The starting design is a 68-residue minibinder directed against a HEAT repeat domain-containing protein from Actinomycetes. All structures and binding outcomes described here are computed, not measured.

Target sequence: MTSVSMQDVRRVLEPEEPDYAAMSELGTESLPHLRTLLQGDDQMLASKSAYAASLLEGDQGQDVILSAARSDDPVLRVAAASAAANLPGSSATDVLLGLAADEDAGVRKVALSSIPPDVPKELVSRLQDAAAEAEDGTQRQ

Starting design: MTLKEILKILIEKYKNDEKIYEKAVLLLDEYEFFDENEEYYKKSNRLDFVYDVLDYRTKELIKAVEKQ

This is the structural model for those sequences.
Amino acid sequence: MTSVSMQDVRRVLEPEEPDYAAMSELGTESLPHLRTLLQGDDQMLASKSAYAASLLEGDQGQDVILSAARSDDPVLRVAAASAAANLPGSSATDVLLGLAADEDAGVRKVALSSIPPDVPKELVSRLQDAAAEAEDGTQRQ
Amino acid sequence: MTLKEILKILIEKYKNDEKIYEKAVLLLDEYEFFDENEEYYKKSNRLDFVYDVLDYRTKELIKAVEKQ
Repeated sequence: MTSVSMQDVRRVLEPEEPDYAAMSELGTESLPHLRTLLQGDDQMLASKSAYAASLLEGDQGQDVILSAARSDDPVLRVAAASAAANLPGSSATDVLLGLAADEDAGVRKVALSSIPPDVPKELVSRLQDAAAEAEDGTQRQ
Repeated sequence: MTLKEILKILIEKYKNDEKIYEKAVLLLDEYEFFDENEEYYKKSNRLDFVYDVLDYRTKELIKAVEKQ
């Protein structure tokens, strides 16, 4: 049993096609490194790190994903939206509530495509309505 | 055969399996959204990230179907 290093995480995420399946093998010991990469200057690696956090068991990566969801950078917000698909439904809802109404149509699109199956139907309808209202608002402006 | 072509096959073959059908439709629809908006998004590295994740998610769906 060995600790997970930053180099272990970077080896998974730095390739142009990341080996996301390997994140479950690294496990939650990756989290300190994912938090560091999220805050770093490499936008693509930060986005990959936000998505990778969702592949850890349960909702252990939720803080990383929520930080990405609050970013001024729509690439990070898209990554947070994609990540929600792998979270338990209540955790995913916390991430998706704002992203479904995001100002960026690409963020909204990914958010609606990323609702996990265990989100209750009334919450799915609420997310869909929020996205429709956001789309209608941008057309009026 | 491309991943998008496989998604189209899954949509037709699994029309009566709500979980497979709905996921395949959403994945294909997301591919098509970004394909249609490529010029708008290509400056932001967003396309590279989105396609990498779509490919991964599609491959995971294919694996899940093959295990049934």

The binder engages the target through its second and third helices. On helix 2, Phe33, Phe34, Glu30 and Tyr41 cover the target's Ala105, Gly106, Lys109 and Val110, while Asp29 forms a salt bridge with that lysine. On helix 3, Phe49 lies among the target's Met44, Ser47, Tyr51, Val78 and Ala79, and Tyr56 rests against its Tyr20 and Tyr51. Each variant is compared with the parent sequence, the best design up to that point.

## Variant 1: F34L, F49V

With F34L and F49V, predicted binding becomes much worse. In the parent, Phe34 covers the target's Gly106 and Val110, and Phe49 fills the largely nonpolar site around Met44 and Val78. The variant has no reliable pose. Smaller side chains may leave these surfaces underfilled, although the two effects cannot be separated.

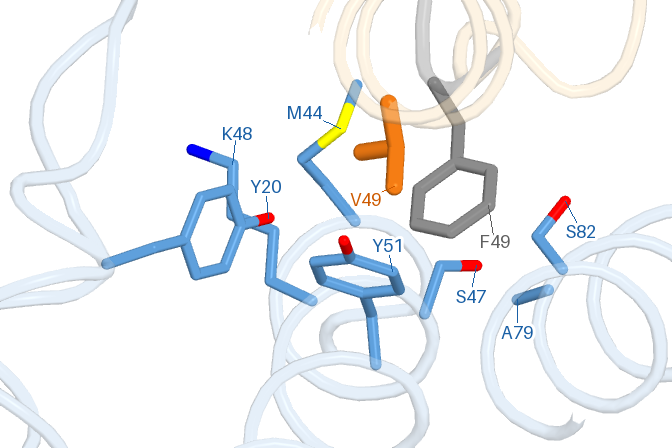
F49V near the target's Met44, Tyr51 and Ala79, with the old side chain gray, the new one orange and target residues blue. Each close-up shows one of several predicted models, with close polar atoms joined by dashes; a bond that most other predictions lack is treated as absent in the text.

## Variant 2: D29S

The D29S variant is judged equivalent to the parent in predicted binding. A serine hydrogen bond replaces the salt bridge to the target's Lys109, suggesting that a neutral polar partner suffices. The parent is retained.

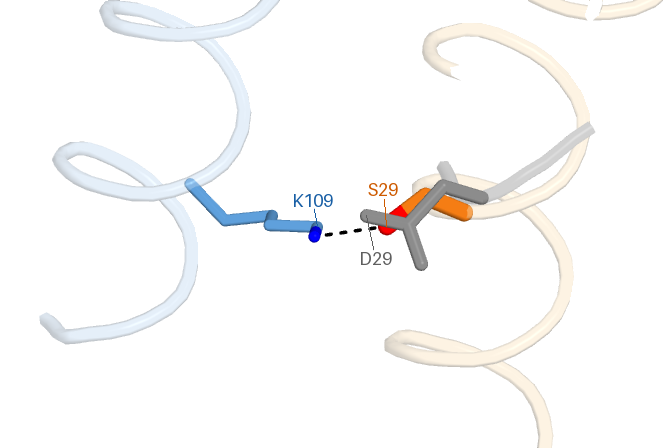
D29S beside the target's Lys109.

## Variant 3: E18K

The complex bearing E18K is likely about as tight as that of the parent. Glu18 only grazes the target's Lys121, and the lysine replacing it finds no stable partner. The charge reversal appears too peripheral to matter and is not kept.

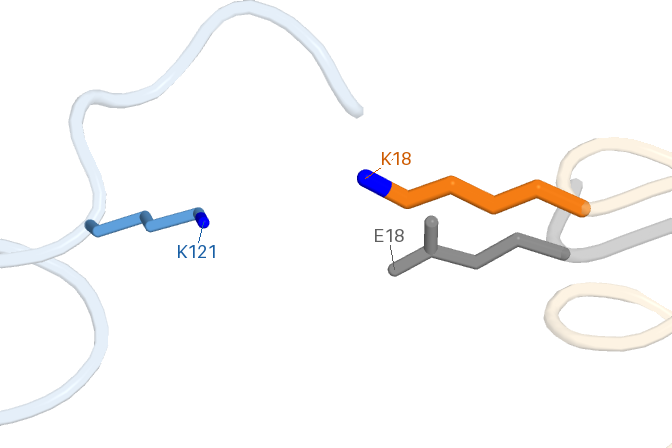
E18K and the target's Lys121.

## Variant 4: D29E, Y56M

For D29E with Y56M, computed binding gets worse. Glu29 preserves the salt bridge to the target's Lys109, and Met56 still meets its Tyr20 and Tyr51. A flexible methionine may suit these rings less well than tyrosine does, but contacts also change elsewhere, with binder Asn45 leaving the target's Gln43 and Met44.

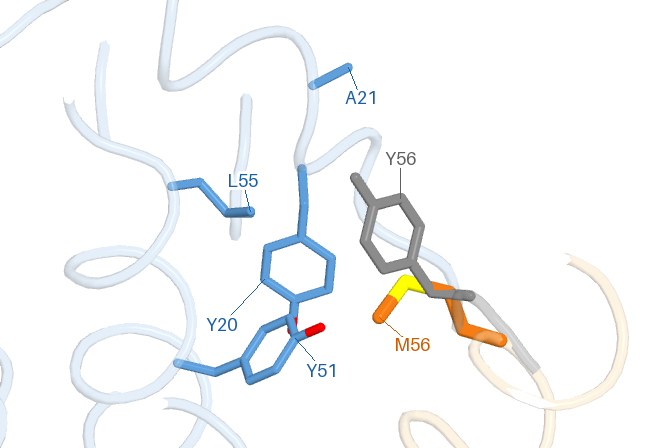
Y56M among the target's Tyr20, Ala21, Tyr51 and Leu55.

## Variant 5: S44L, F49W

The S44L/F49W variant is predicted to bind far less well than the parent. Leu44 reaches the target's Pro74, whereas serine only brushed Val75. Trp49 gains the target's Lys48 and Val75 but gives up Tyr51 and Val78, and neighboring Asn45 and Arg46 lose contacts. The larger ring may fit poorly, though Leu44 could share responsibility.

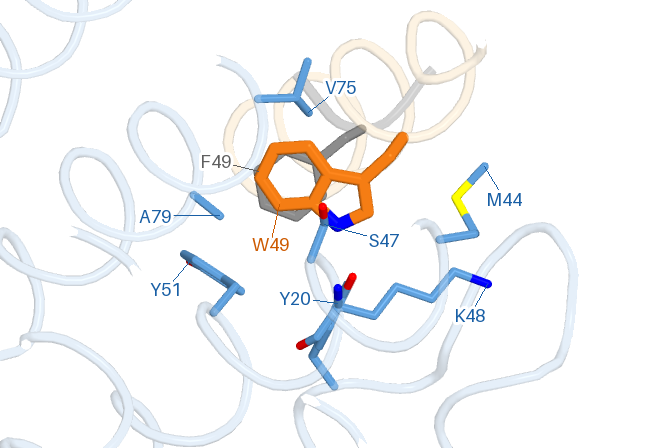
F49W near the target's Met44, Lys48, Tyr51 and Val75.

## Variant 6: E30A

The complex bearing E30A is likely much looser than that of the parent. Glu30 lies against the target's Val110, and with alanine no dependable pose emerges. This isolated substitution suggests that the glutamate's carbon chain supplies packing that a methyl group cannot.

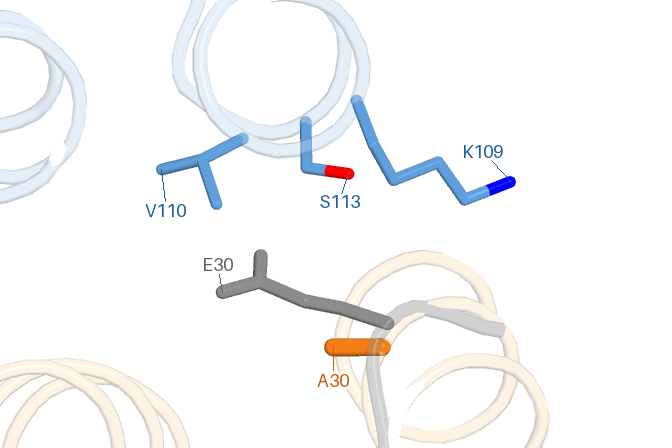
E30A, overlaid on the parent's pose, near the target's Lys109, Val110 and Ser113.

## Variant 7: L26F, E30A, Y41D

When L26F, E30A and Y41D are combined, predicted binding declines. Phe26 settles against the target's Ser113, which leucine scarcely reached. However, Ala30 no longer covers the target's Val110, and Asp41 lacks the tyrosine's hydrogen bond to the Gly106 backbone. The decline is milder than with E30A alone, so the other substitutions may partly compensate.

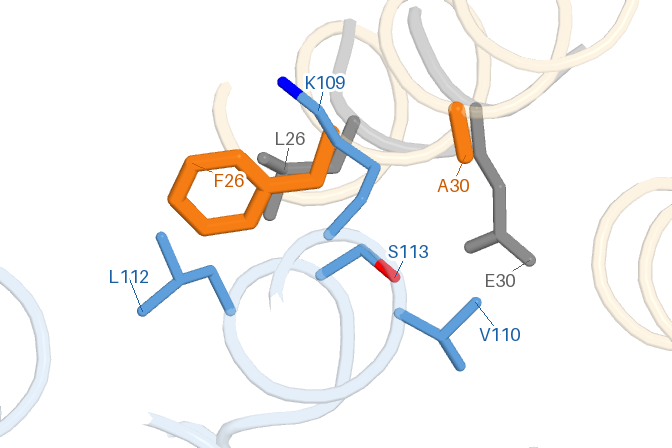
L26F and E30A facing the target's Val110, Leu112 and Ser113.

## Variant 8: L26N, D29S

The L26N/D29S variant is judged better in predicted binding. Asn26 sits against the target's Ser113, where leucine made only glancing contact, and Ser29 again hydrogen-bonds to Lys109. Because D29S alone is neutral, the gain probably involves Asn26, whose small amide suits a polar surface. Although binder Arg57 loses its hydrogen bond to the Ser113 backbone, this variant becomes the parent.

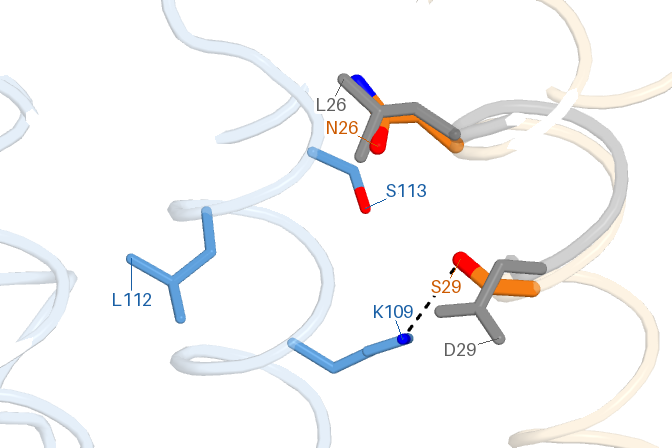
D29S and L26N beside the target's Lys109, Leu112 and Ser113.

## Variant 9: E18Q, E30Y

The complex bearing E18Q and E30Y is likely far looser than that of the parent. Gln18 has no lasting target contact, while Tyr30 touches the target's Val110 and Ser113 just as glutamate does. The contacts do not explain the loss, but the earlier tolerance of lysine at position 18 casts suspicion on the bulky tyrosine.

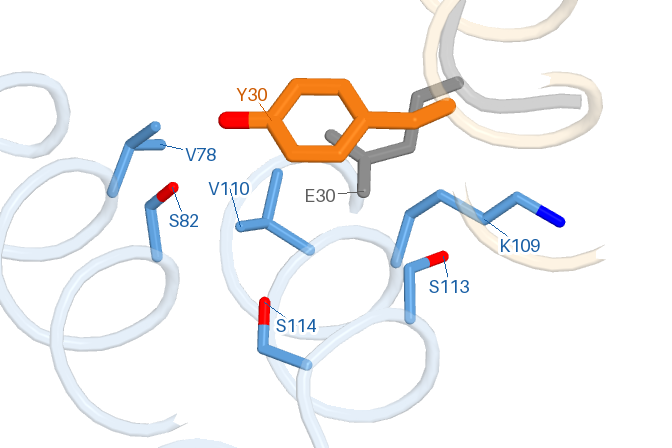
E30Y near the target's Lys109, Val110 and Ser113.

## Variant 10: N45P, D52P, R57Q

With N45P, D52P and R57Q, modelled binding improves. Pro45 and Pro52 rest against the target's Val75 and Glu17, respectively, where their predecessors made little or no contact. Gln57 hydrogen-bonds to the target's Tyr51, which arginine only skimmed. Removing Asp52 may also ease repulsion from the acidic Glu16–Glu17 loop, although binder Asp55 now approaches it. No single substitution can be credited, and all three are carried forward.

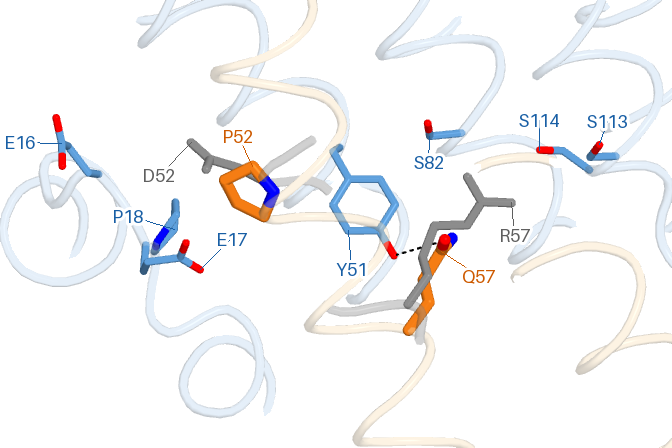
D52P and R57Q with the target's Glu16, Glu17 and Tyr51.

## Variant 11: F33M, R46K, F49R

The F33M/R46K/F49R variant is judged much worse in predicted binding. No reliable pose is obtained. The substitutions remove the ring over the target's Ala105, Gly106 and Lys109, alter the salt-bridge partner of its Asp104, and introduce a charge into the site occupied by Phe49. Burying arginine near the target's Lys48 is plausibly costly, but that effect is not isolated.

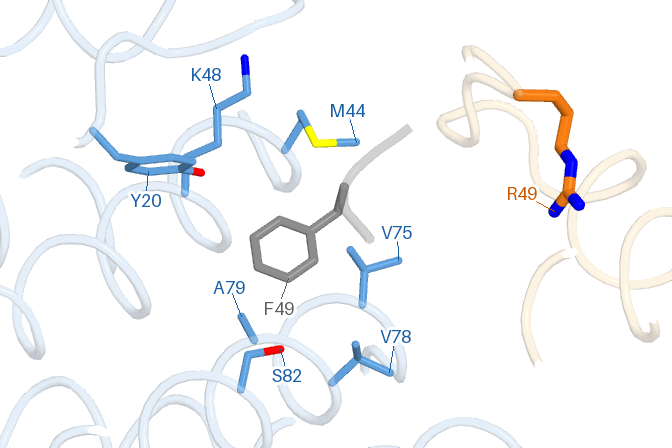
F49R, overlaid on the parent's pose, among the target's Met44, Lys48 and Val78.

## Variant 12: F49L, Q57R

The complex bearing F49L and Q57R is likely no tighter or looser than that of the parent. Leu49 keeps the phenylalanine's partners except the target's Tyr51, and Arg57 gives up the hydrogen bond to that same tyrosine. A sizeable aliphatic side chain thus appears acceptable at position 49. Neither substitution is adopted.

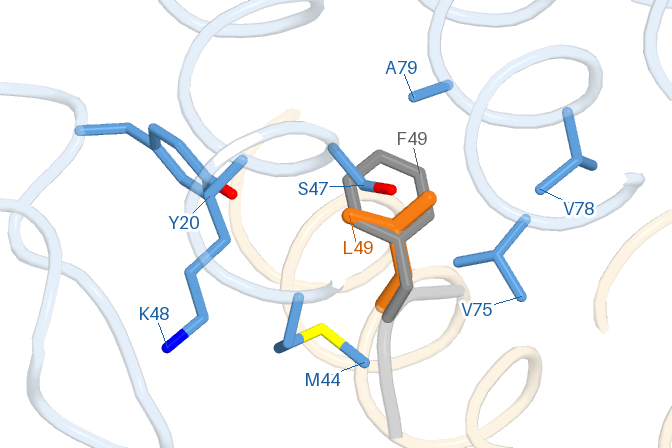
F49L among the target's Met44, Val75, Val78 and Ala79.

## Variant 13: K23R

For K23R, predicted binding gets better. Lys23 has no stable partner, whereas arginine hydrogen-bonds to the backbone of the target's Ser113, probably helped by its longer reach and multiple donors. Binder Val50 also comes to rest on the target's Val78. K23R joins the parent sequence.

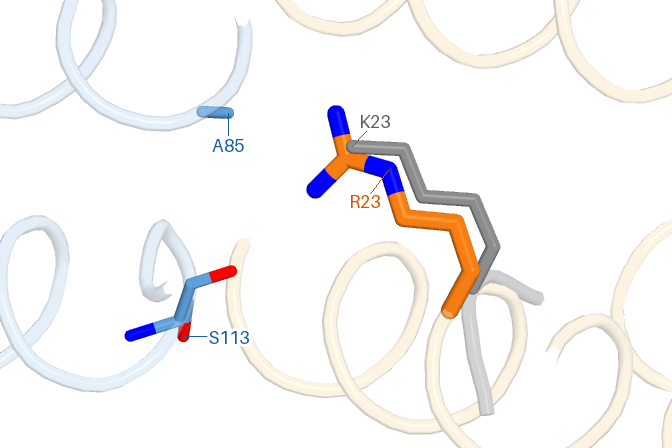
K23R near the target's Ala85 and Ser113.

## Variant 14: R23V, S29E, Y56I

The R23V/S29E/Y56I variant is predicted to bind far more weakly than the parent. Its pose is uncertain. Valine cannot reproduce the arginine's hydrogen bond to the target's Ser113, and isoleucine lacks the flat ring that meets its Tyr20, Ala21, Tyr51 and Leu55. Glu29 paired with the target's Lys109 in variant 4, making it a less obvious cause.

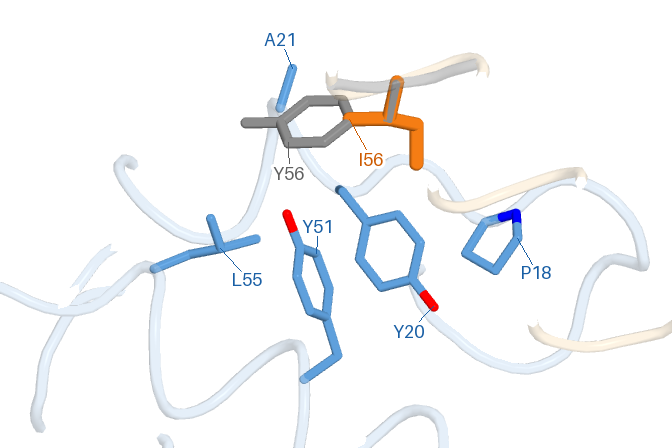
Y56I, overlaid on the parent's pose, near the target's Tyr20, Tyr51 and Leu55.

## Variant 15: R23L, P45W

The complex bearing R23L and P45W is likely much looser than that of the parent. Again, the binder cannot be placed with confidence. Leucine offers no side-chain donor to the target's Ser113 backbone, and tryptophan may crowd the target's Gln43, Met44 and Val75, which proline touches only lightly. Either could be responsible.

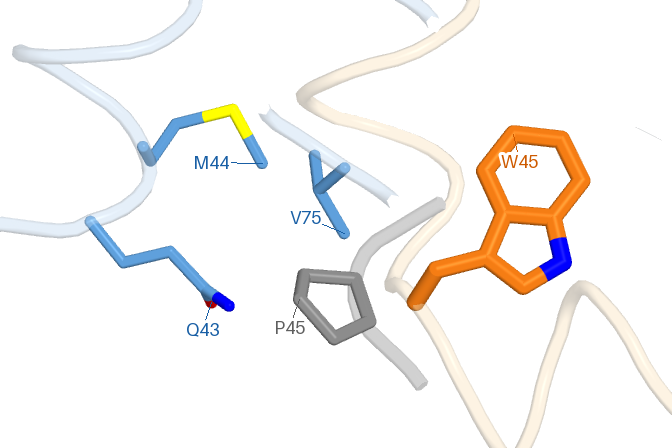
P45W, overlaid on the parent's pose, beside the target's Gln43, Met44 and Val75.

## Variant 16: E22T, R46M

With E22T and R46M, computed binding improves. Thr22 loses a marginal contact with the target's Lys121. Met46 forfeits the salt bridge to the target's Asp104 but still covers Pro74, Val75 and Val78, while binder Tyr41 moves against Asp104. An uncharged side chain may better suit this hydrophobic patch, although a contribution from Thr22 cannot be excluded. Both substitutions are kept.

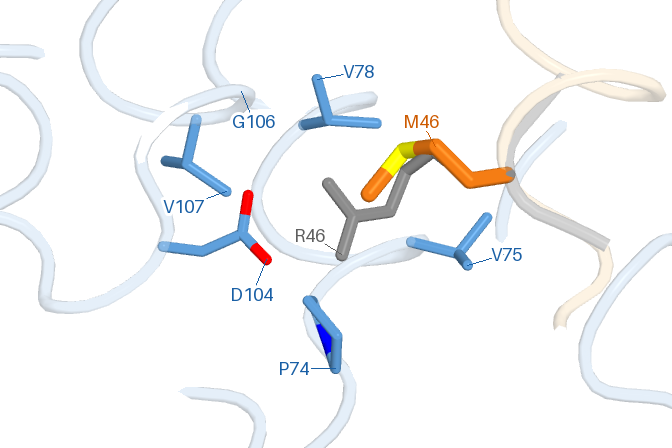
R46M with the target's Pro74, Val75, Val78 and Asp104.

## Variant 17: E30I, M46I

The E30I/M46I variant is judged comparable to the parent in predicted binding. Ile30 retains the target's Val110 and Ser113, and Ile46 retains its Pro74, Val75 and Val78, suggesting that neither position needs a charge. Binder Ser29 gains a hydrogen bond to the target's Ser113 as Arg23 loses its own. The parent stands.

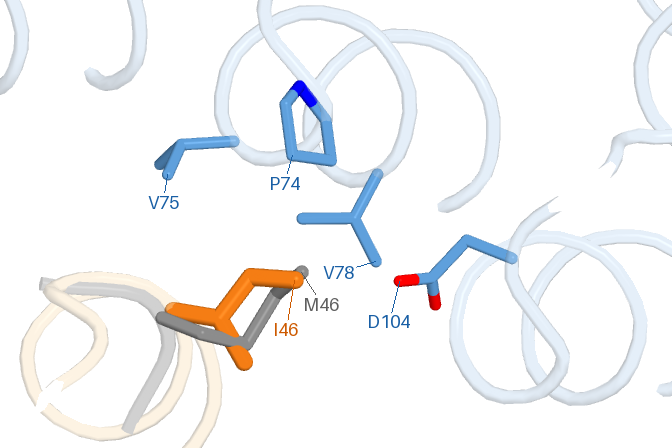
M46I against the target's Pro74, Val75 and Val78.

## Variant 18: F33I, D48E

The complex bearing F33I and D48E is likely far looser than that of the parent. Ile33 loses the phenylalanine's hold on the target's Ala105, Gly106 and Lys109, and Glu48 loses the aspartate's faint contacts with Glu16 and Met44. The binder shifts position. Loss of the ring is the more plausible cause, though it is not tested alone.

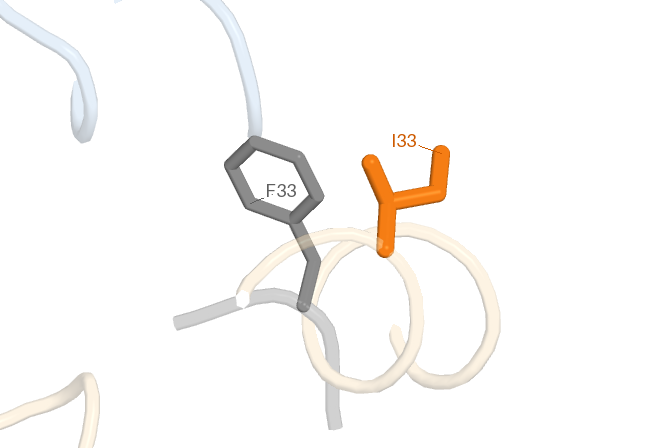
F33I, with the parent overlaid on the new pose and no target residue near enough to draw.

## Final design and interface preferences

The best design overall is variant 16, which carries E22T, K23R, L26N, D29S, N45P, R46M, D52P and R57Q. It has a confidently modelled interface and is predicted to bind far better than the starting design.

Final design: MTLKEILKILIEKYKNDEKIYTRAVNLLSEYEFFDENEEYYKKSPMLDFVYPVLDYQTKELIKAVEKQ

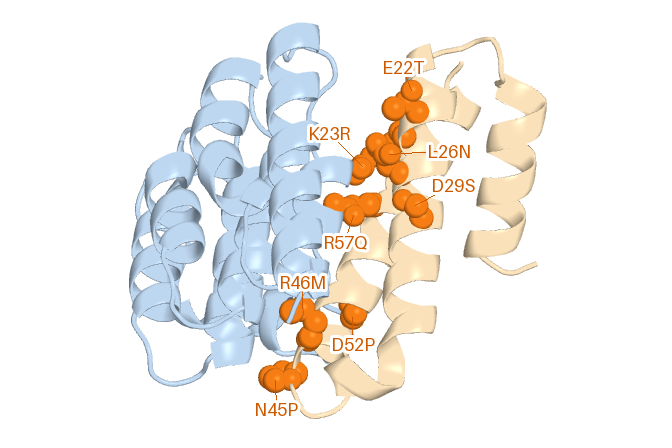
The final complex, with the target pale blue, the binder pale orange and side chains that differ from the start as orange spheres.

On binder helix 2, the predictions favor keeping Phe33, Phe34 and Tyr41 over the surface around the target's Gly106. Position 30 appears to need a medium-sized side chain against the target's Val110, with glutamate or isoleucine preferred to alanine or tyrosine. Polar residues suit the adjoining edge, where Arg23 and Asn26 hydrogen-bond to the target's Ser113 backbone and Ser29 partners its Lys109.

On helix 3, they favor methionine or isoleucine at position 46 against the target's Pro74, Val75 and Val78, phenylalanine or leucine at 49, and tyrosine at 56 against the target's Tyr20 and Tyr51. Prolines at 45 and 52 are favored as a set with Gln57. The salt bridges from positions 29 and 46 appear dispensable.

The predictions discourage replacing the rings at positions 33, 34 and 56, placing valine, tryptophan or arginine at 49, and putting an aliphatic residue at 23, although each of these cautions rests on combined substitutions. Overall, they favor well-fitted nonpolar side chains at the center of the interface and hydrogen-bonding groups along its rim.